Biochemist: How does the starting design, a nanobody, sit on its target, an LPS-assembly lipoprotein from Alphaproteobacteria?

Target: MSSSNASRLVRAALALALAGLTAGCFQPLYGSSSTSPGGPGVADKLSSVEVLPINAPNGTRTARIGVEVRNDLISNLTGGGPAATTAYQLTINVNASTRQVIVDINSARPEIQNYGLDASYSLKEVGTGKVLFTSQTFARVSYNIPGQQQRFAGDRGLRDAENRAAKVIADNIRNRLASFFVAGT

Starting design: QVQLQESGGGLVQPGGSLRLSCAASGYISSNSLMNWVRQAPGEGREWVSGIDVDTGDTYYADSVKGRFTIARDNVKNTLYLLMDSLKSDDTAVYYCARLDFTPSGKIISAYWGQGTQVTVSS

The two are predicted to dock like this:
């Protein structure tokens, strides 16, 4: 009686062992494959990028936007922690603008403005000092300007547009860095 | 478990066209960046193109801009690379690569296909 049950248990154990072996062929959730094209993990490479402070005069709107872009990007690269080991440095420059899009006919004031944020960036390898690539990205977001009765809410609308644009810039830079590292330089 | 399978490679004359496909099996998160990467014989890997699955934004290496087009069919869960005006230096093994990221934007995993050979020869 027990030999039939033992044979089933042995077959089940072998099936489970085979399943365990095949499970080791897929990529880890938090990293790269150790045996397939791609080399060191993209996440590990991204976590080794130091995002340098974005230069702008202290107390300016550009300085605040630079801090927002940098913080969003660090969150993208490391999850908000410090870089594990600095193997790369990223230099970013930003430029912001606003442009009237639609005018309130009664007051001749803008009802909608377009906030633009342009960024250029360079990735450098620390050990060699070599610039690996330079690229550009941009964000364009619209925001409403309230009428005269709600003009104090206008600063909130601009600040929200700035934050939205900064997130777009950070995501675009993350994607371009990840694409660079997926190839393994 | 995600698996990626490339197809559509082959032999083509200079100036010709090919369409590569990458079929994805298993769950595909919208928080993903899908890529084409190529490797010529005796060379390192070269990134070719990428697409953000959520936004649809596309990215191209300078060497292929204007000649190659990346696209995705959301219904079939398939990534494409349309290659026009092929040159002999486009000869390579082409890989599909997927990068997943958290909702906050951090890259957390990478998946690779087996590759498909493209040969451009007269």
């Amino acid at each position: 009686m027990s030999s039939s049950n033992a044979s089933r248990l042995v077959r089940a154990a072998l099936a489970l062992a085979l399943a365990g072996l095949t499970a080791g062929c897929f990529q880890p959730l938090y990293g790269s494959s150790s045996t397939s094209p791609g080399g060191p993990g993209v996440a590990d490479k991204l976590s080794s990028v130091e995002v340098l402070p974005i230069n702008a005069p202290n107390g300016t709107r550009t300085a605040r936007i630079g801090v927002e872009v940098r913080n969003d990007l660090i969150s993208n690269l490391t999850g908000g922690g410090p870089a594990a080991t600095t193997a790369y440095q990223l230099t970013i420059n930003v430029n912001a603008s606003t442009r009237q899009v639609i005018v309130d006919i009664n007051s001749a004031r803008p009802e909608i403005q377009n906030y633009g944020l342009d960024a250029s960036y360079s990735l450098k390898e620390v050990g060699t000092g070599k610039v690996l690539f330079t690229s550009q990205t941009f964000a364009r977001v619209s925001y409403n300007i309230p009428g005269q009765q709600q003009r104090f809410a206008g600063d909130r609308g601009l600040r929200d547009a700035e934050n939205r644009a900064a997130k777009v810039i950070a995501d675009n830079i993350r994607n371009r860095l990840a694409s660079f590292f997926v190839a393994g330089t | 478990q995600v698996q990626l399978q490339e197809s559509g490679g082959g032999l083509v004359q200079p100036g010709g066209s090919l369409r590569l496909s990458c079929a994805a099996s298993g769950y595909i998160s919208s928080n993903s960046l899908m890529n084409w990467v190529r490797q010529a014989p005796g060379e390192g890997r070269e990134w070719v193109s990428g697409i953000d699955v959520d936004t649809g934004d596309t990215y191209y290496a300078d060497s292929v801009k204007g000649r190659f087009t990346i696209a995705r069919d959301n219904v079939k869960n398939t990534l494409y690379l349309l290659m026009d005006s092929l040159k002999s230096d486009d000869t390579a093994v082409y890989y599909c690569a997927r990068l997943d990221f958290t909702p906050s934007g951090k890259i957390i995993s990478a998946y690779w296909g087996q590759g498909t050979q493209v040969t451009v020869s007269s």

Structural biologist: Every structure and binding outcome here is computed rather than measured. The nanobody lies along a target helix. Binder L33, D52 and Y59 gather around target N175, binder N35 hydrogen-bonds to target S179, and framework residues V37, R45, W47 and W112 cover target R176, S179, V182 and A183. In the binder's CDR3 loop, L99 and I107 settle into a nonpolar patch around target V42, L46 and A178, while F101 and G105 meet target R174.

Biochemist: In brief, what is the binding consequence of K106R+I107V?

Structural biologist: A large predicted improvement, making this the current lead. Binder R106 keeps the contact with target T78 and adds G79. The smaller V107 leaves target R174 and A178, retains A43 and L46, and reaches G39 and V42, although binder L99 loses V42. Valine may fit this patch better, but either change could be responsible.

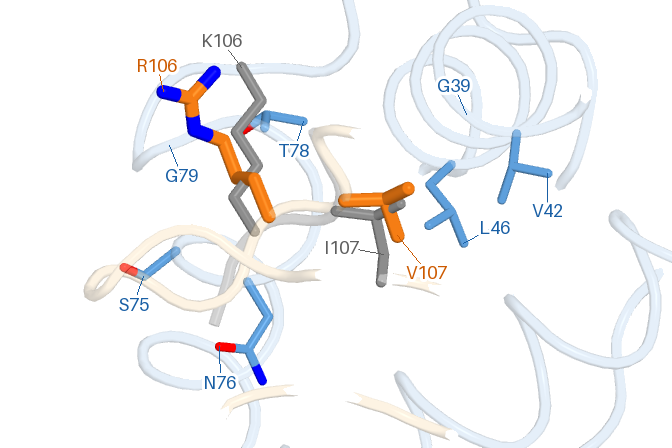
K106R+I107V near target V42, L46, T78 and G79, with old side chains gray, new ones orange and target residues blue. The close-ups each come from a single predicted structure, whose polar contacts are dashed; the text counts only contacts that most of the models share.

Biochemist: What's the likely effect of F101I+I108Y?

Structural biologist: No real difference is predicted, so the lead stays. Binder I101 rests against target R174 as phenylalanine does, suggesting that a ring is not essential. Y108 gains a glancing contact with target S33, while the pose shifts and binder V107 loses target A43.

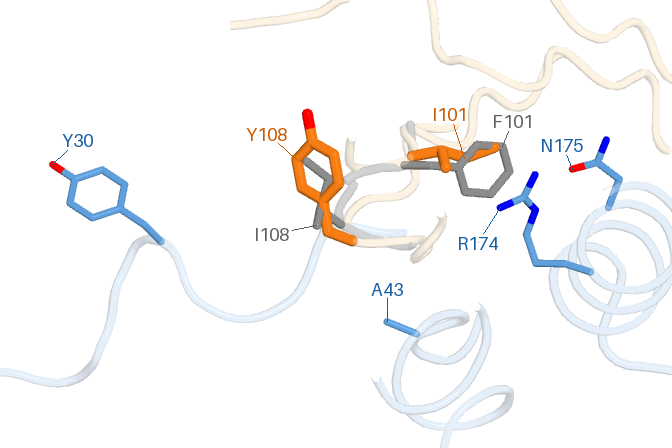
F101I+I108Y with target Y30, A43, R174 and N175.

Biochemist: Would F101K+R106T bind more weakly than the current lead, or more strongly?

Structural biologist: Far more weakly, by prediction. Binder K101 hydrogen-bonds to target N175, but replaces packing against R174 with a nearby positive charge, probably causing repulsion. The short T106 gives up packing against target T78 and G79, and the shifted pose separates binder V107 from target A43.

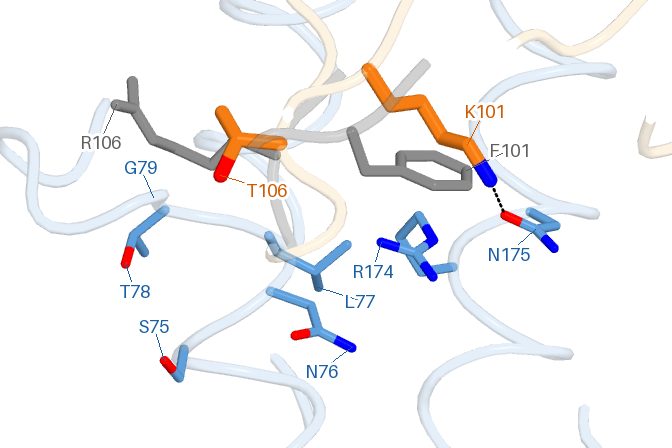
F101K+R106T with target T78, G79, R174 and N175.

Biochemist: If the current lead acquires N35E+Y111N, which way does binding move?

Structural biologist: Sharply downward in the prediction. In the lead, binder N35 hydrogen-bonds to target S179 and binder Y111 lies against target Y30. A longer, charged glutamate and the loss of a ring could disrupt these, but the variant cannot be placed reliably, so its contacts are unknown.

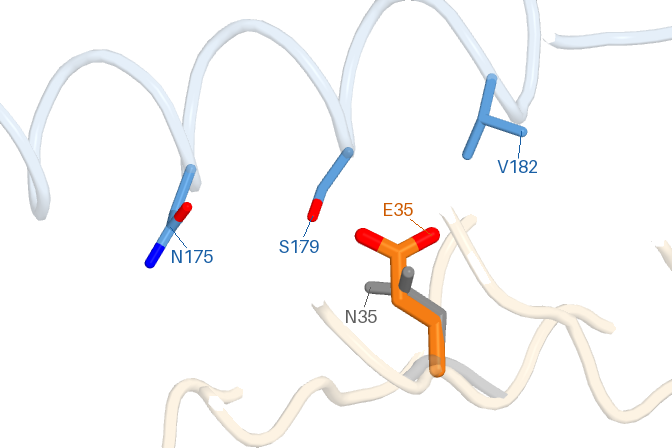
N35E laid onto the lead's pose, beside target N175, S179 and V182.

Biochemist: How would you sum up I28T+S32A?

Structural biologist: A predicted improvement, and it becomes the current lead. Neither CDR1 position has a lasting target contact before or after, though binder L99 regains target V42. An indirect effect on loop shape is possible, but local contacts don't explain the gain.

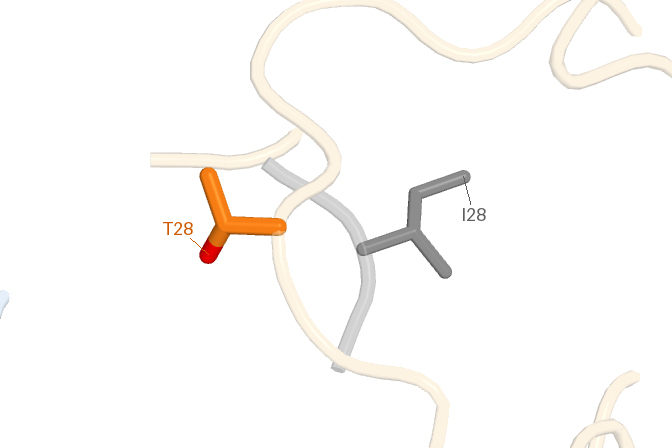
I28T, with the old binder laid onto the new pose and no target residue near enough to draw.

Biochemist: What should I expect from A97M+V107R?

Structural biologist: A large loss in predicted binding, with no dependable pose. Binder V107 normally nestles against target V42, A43 and L46, a nonpolar setting that probably suits a long, charged arginine poorly. Methionine also adds bulk where binder A97 just grazes target V182.

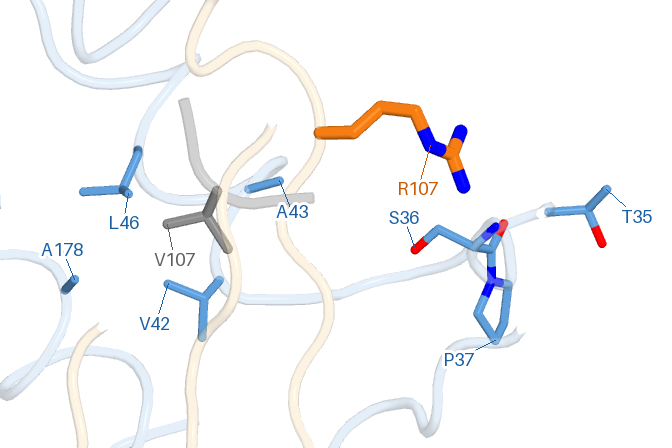
V107R laid onto the lead's pose, near target V42, A43, L46 and A178.

Biochemist: Is L99V+S104M weaker or stronger?

Structural biologist: Weaker, the prediction says. Binder L99 reaches target V42, A178 and V182, whereas the shorter valine only skims A178 and V182, probably underfilling the patch. M104, like the serine, makes little contact. The shifted pose adds a salt bridge from binder D52 to target R174, but binder R106 loses target G79.

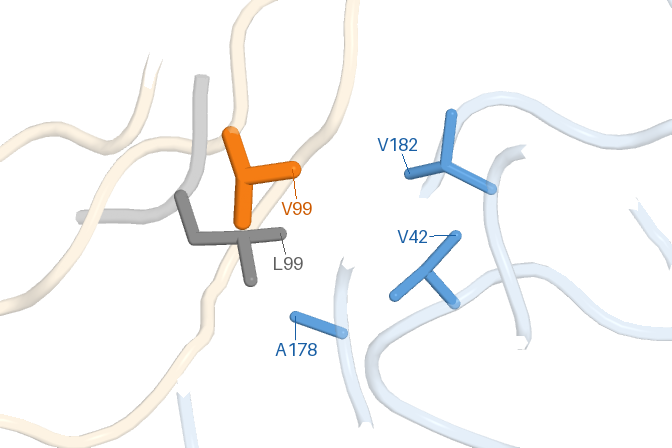
L99V with target V42, A178 and V182.

Biochemist: Suppose the lead takes on F101W+S104F. Where does binding go?

Structural biologist: It is predicted to fall steeply. Larger rings replace binder F101, which lies against target R174, and binder S104, which brushes target S75 and N76. Crowding is plausible, but there is no trustworthy pose to show it.

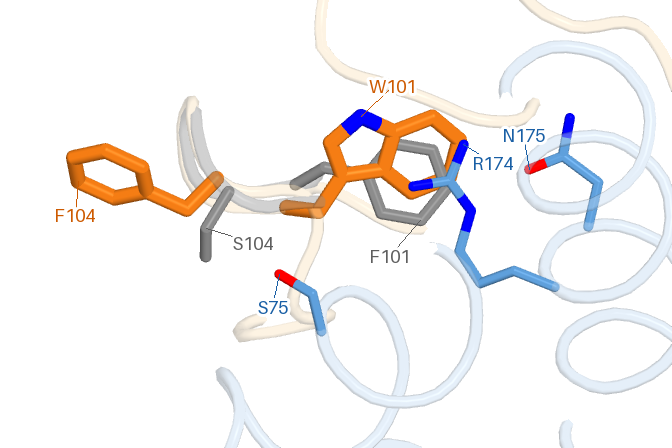
F101W+S104F with target S75, R174 and N175.

Biochemist: Your short verdict on L33N+A97F?

Structural biologist: A large predicted decline, with the nanobody sitting differently. Binder position 33 trades packing on target N175 for a hydrogen bond to the R140 backbone, and position 97 moves from grazing target V182 to grazing V103 and S142. Together, the added polarity and bulk seem to disfavor the original fit.

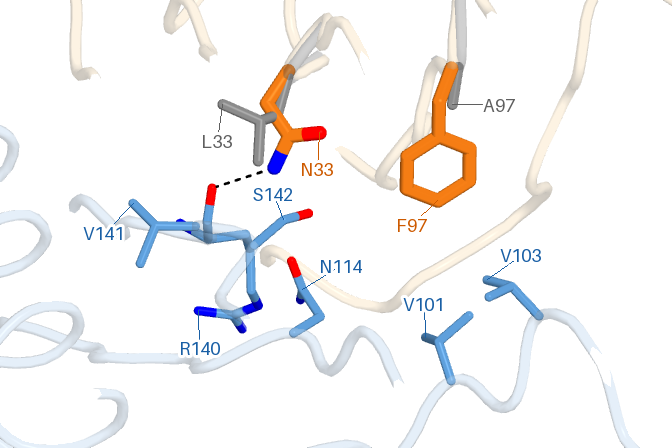
L33N+A97F, with the old binder laid onto the new pose, near target V103, R140 and S142.

Biochemist: What is D57T+I108Y likely to do?

Structural biologist: A gain in binding is expected, so this becomes the current lead. Binder position 57 sheds a negative charge but still only brushes target N172, and position 108 has no consistent contact either way. The pose shifts, yet the contacts offer no clear cause. The earlier I108Y variant also carries another change, so it cannot settle the credit.

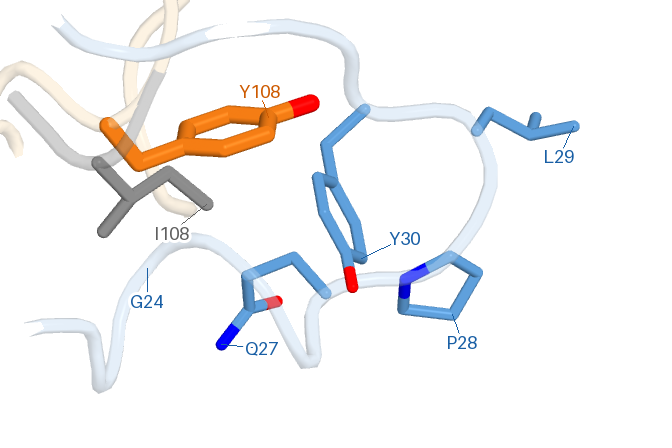
I108Y with target Q27, P28, L29 and Y30.

Biochemist: Would F101W+G105D weaken binding or strengthen it?

Structural biologist: Weaken it greatly, as modelled. Binder W101 still lies against target R174, but D105 loses glycine's backbone hydrogen bond to that residue. In the shifted pose, binder Y108 gains target L46, R174 and N175, while binder Y59 loses target N172 and N175. Glycine may allow a backbone shape that aspartate resists.

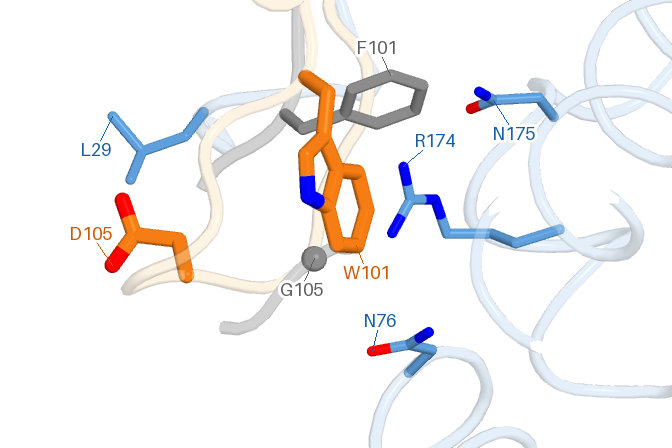
F101W+G105D with target N76, R174 and N175.

Biochemist: With N35W+S104L added, which direction does binding take?

Structural biologist: Far downward, by prediction, and the pose is uncertain. Tryptophan may be too large where binder N35 hydrogen-bonds to target S179. Leucine also replaces a small polar residue beside target S75 and N76, so the blame cannot be separated.

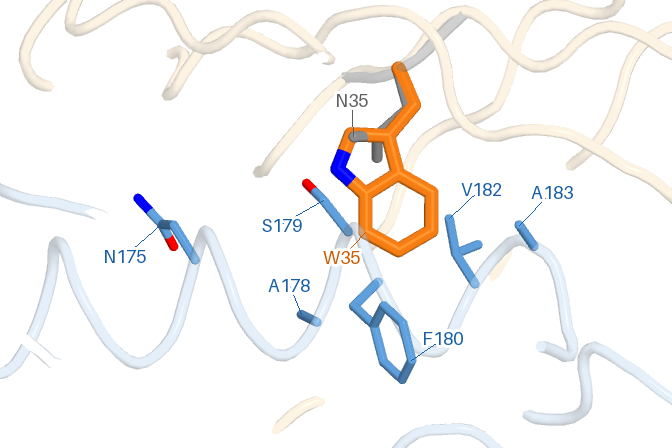
N35W laid onto the lead's pose, among target N175, A178, S179 and V182.

Biochemist: What comes of L33N+G105T?

Structural biologist: A large computed decline. Binder N33 replaces leucine's packing with hydrogen bonds to target S179 and the N175 backbone, while T105 loses the bond to target R174. The pose shifts: binder R106 and Y108 gain contacts, but Y59 again loses target N172 and N175. The new bonds apparently don't compensate.

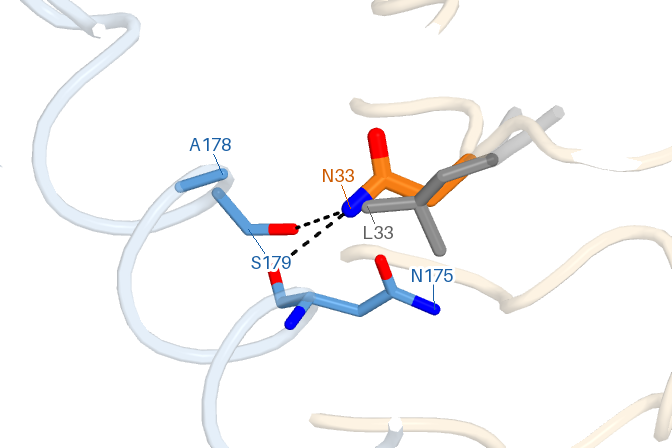
L33N with target N175, A178 and S179.

Biochemist: What effect is likely from F101I+G105L?

Structural biologist: A predicted loss. Binder I101 leaves target R174 and only grazes N175, and L105 lacks glycine's backbone bond. Binder Y108 shifts onto target V42, A43 and L46, while binder Y59 lets go of target N172 and N175. That loss accompanies aspartate, threonine and leucine at 105, suggesting that glycine helps position the wider interface.

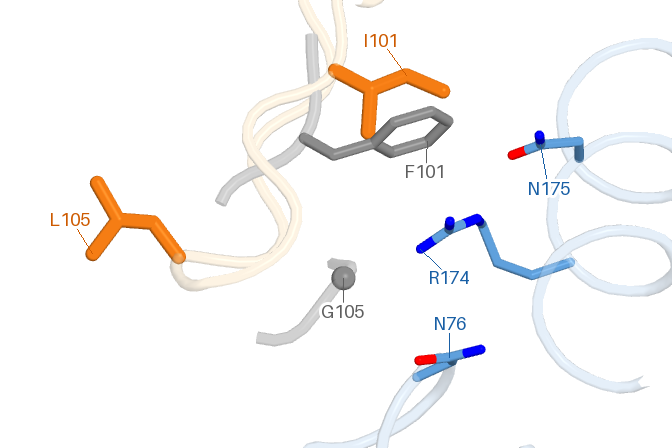
F101I+G105L with target N76, R174 and N175.

Biochemist: Does Y59F+L99Y come out weaker or stronger than the lead?

Structural biologist: Weaker in the prediction. Binder F59 keeps ring packing but, lacking the hydroxyl, cannot hydrogen-bond to target N172 and N175. Y99 retains leucine's partners, though the pose shifts, parting binder V37 from target A183 and binder V107 from target V42. Lost bonds and added bulk could each matter.

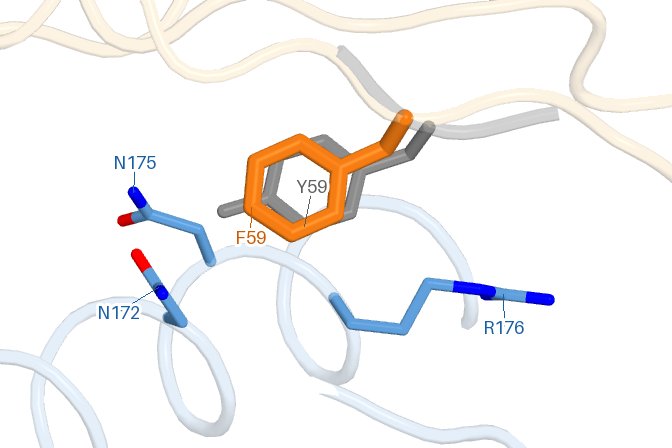
Y59F with target N172, N175 and R176.

Biochemist: If the lead picks up D52H+A97L, how does binding move?

Structural biologist: It is expected to drop a long way. Binder H52 loses aspartate's hydrogen bond to target N175. L97 meets target V182 more fully than alanine, and the shifted CDR3 gains hydrogen bonds to target S75 and N76. However, framework V37 and W47 lose target A183 and R176, respectively, suggesting poorer seating along the helix.

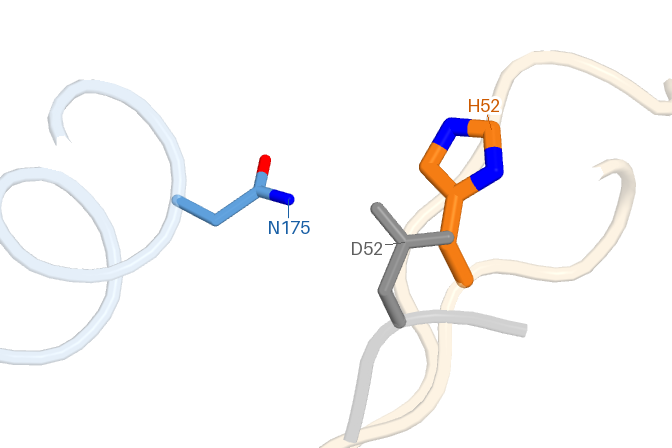
D52H beside target N175.

Biochemist: Briefly, what is the consequence of T57N+S109L?

Structural biologist: A predicted decline. Binder N57 turns a faint contact with target N172 into a hydrogen bond, and position 109 has no stable contact as serine or leucine. The contacts leave this result unexplained.

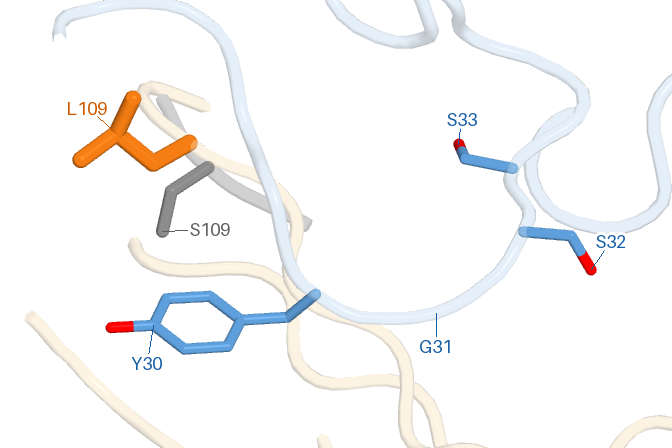
S109L with target Y30, G31, S32 and S33.

Biochemist: What's the likely result of L99K+A110V?

Structural biologist: A large predicted loss, with no reliable placement. Lysine brings a charge where binder L99 meets the nonpolar target residues V42, A178 and V182, and burying it would probably be costly. Valine also enlarges binder A110, which only skims target T35.

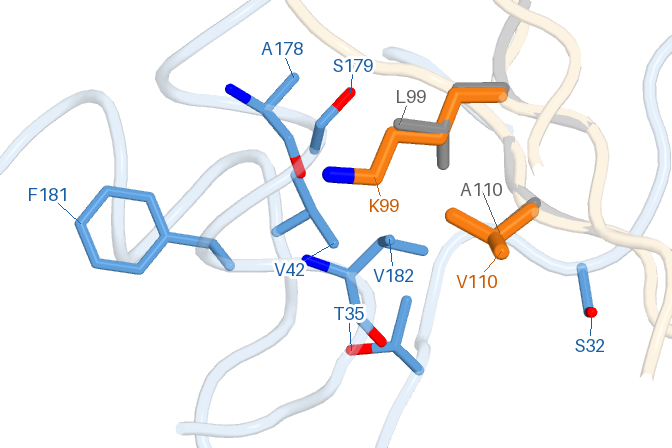
L99K+A110V laid onto the lead's pose, near target T35, V42, A178 and V182.

Biochemist: Which design ranks best overall?

Structural biologist: The one carrying I28T+S32A+D57T+K106R+I107V+I108Y. It is predicted to bind far better than the start, with a confidently modelled interface.

Final design: QVQLQESGGGLVQPGGSLRLSCAASGYTSSNALMNWVRQAPGEGREWVSGIDVDTGTTYYADSVKGRFTIARDNVKNTLYLLMDSLKSDDTAVYYCARLDFTPSGRVYSAYWGQGTQVTVSS

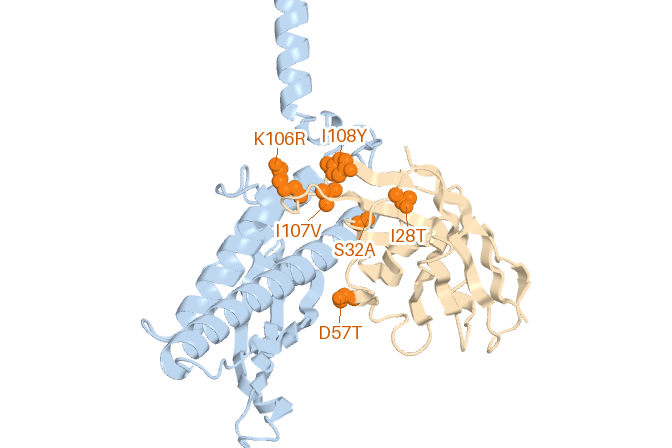
The whole final complex, with the target pale blue, the binder pale orange and side chains that differ from the start as orange spheres.

Biochemist: So what does this target want from a binder?

Structural biologist: Because the changes come in pairs, preferences at single positions are inferences. The predictions favor nonpolar side chains of fitting size against target V42, L46, A178 and V182: leucine at binder 99 and valine at 107, with neighboring R106 reaching target T78. Target R174 is best served by a moderately sized hydrophobic residue at binder 101, such as phenylalanine, and by glycine's backbone at 105.

Along the helix, they favor hydrogen bonds from binder N35 to target S179, binder D52 to target N175, and binder Y59 to target N172 and N175. Binder L33, V37, W47 and W112 supply the surrounding hydrophobic packing.

They disfavor variants with positive charge at binder 99, 101 or 107, more bulk at 35, 97 or 104, asparagine at 33, or a side chain at 105. Above all, they favor keeping the nonpolar patch filled and the helix's hydrogen bonds intact over trading either for new contacts elsewhere.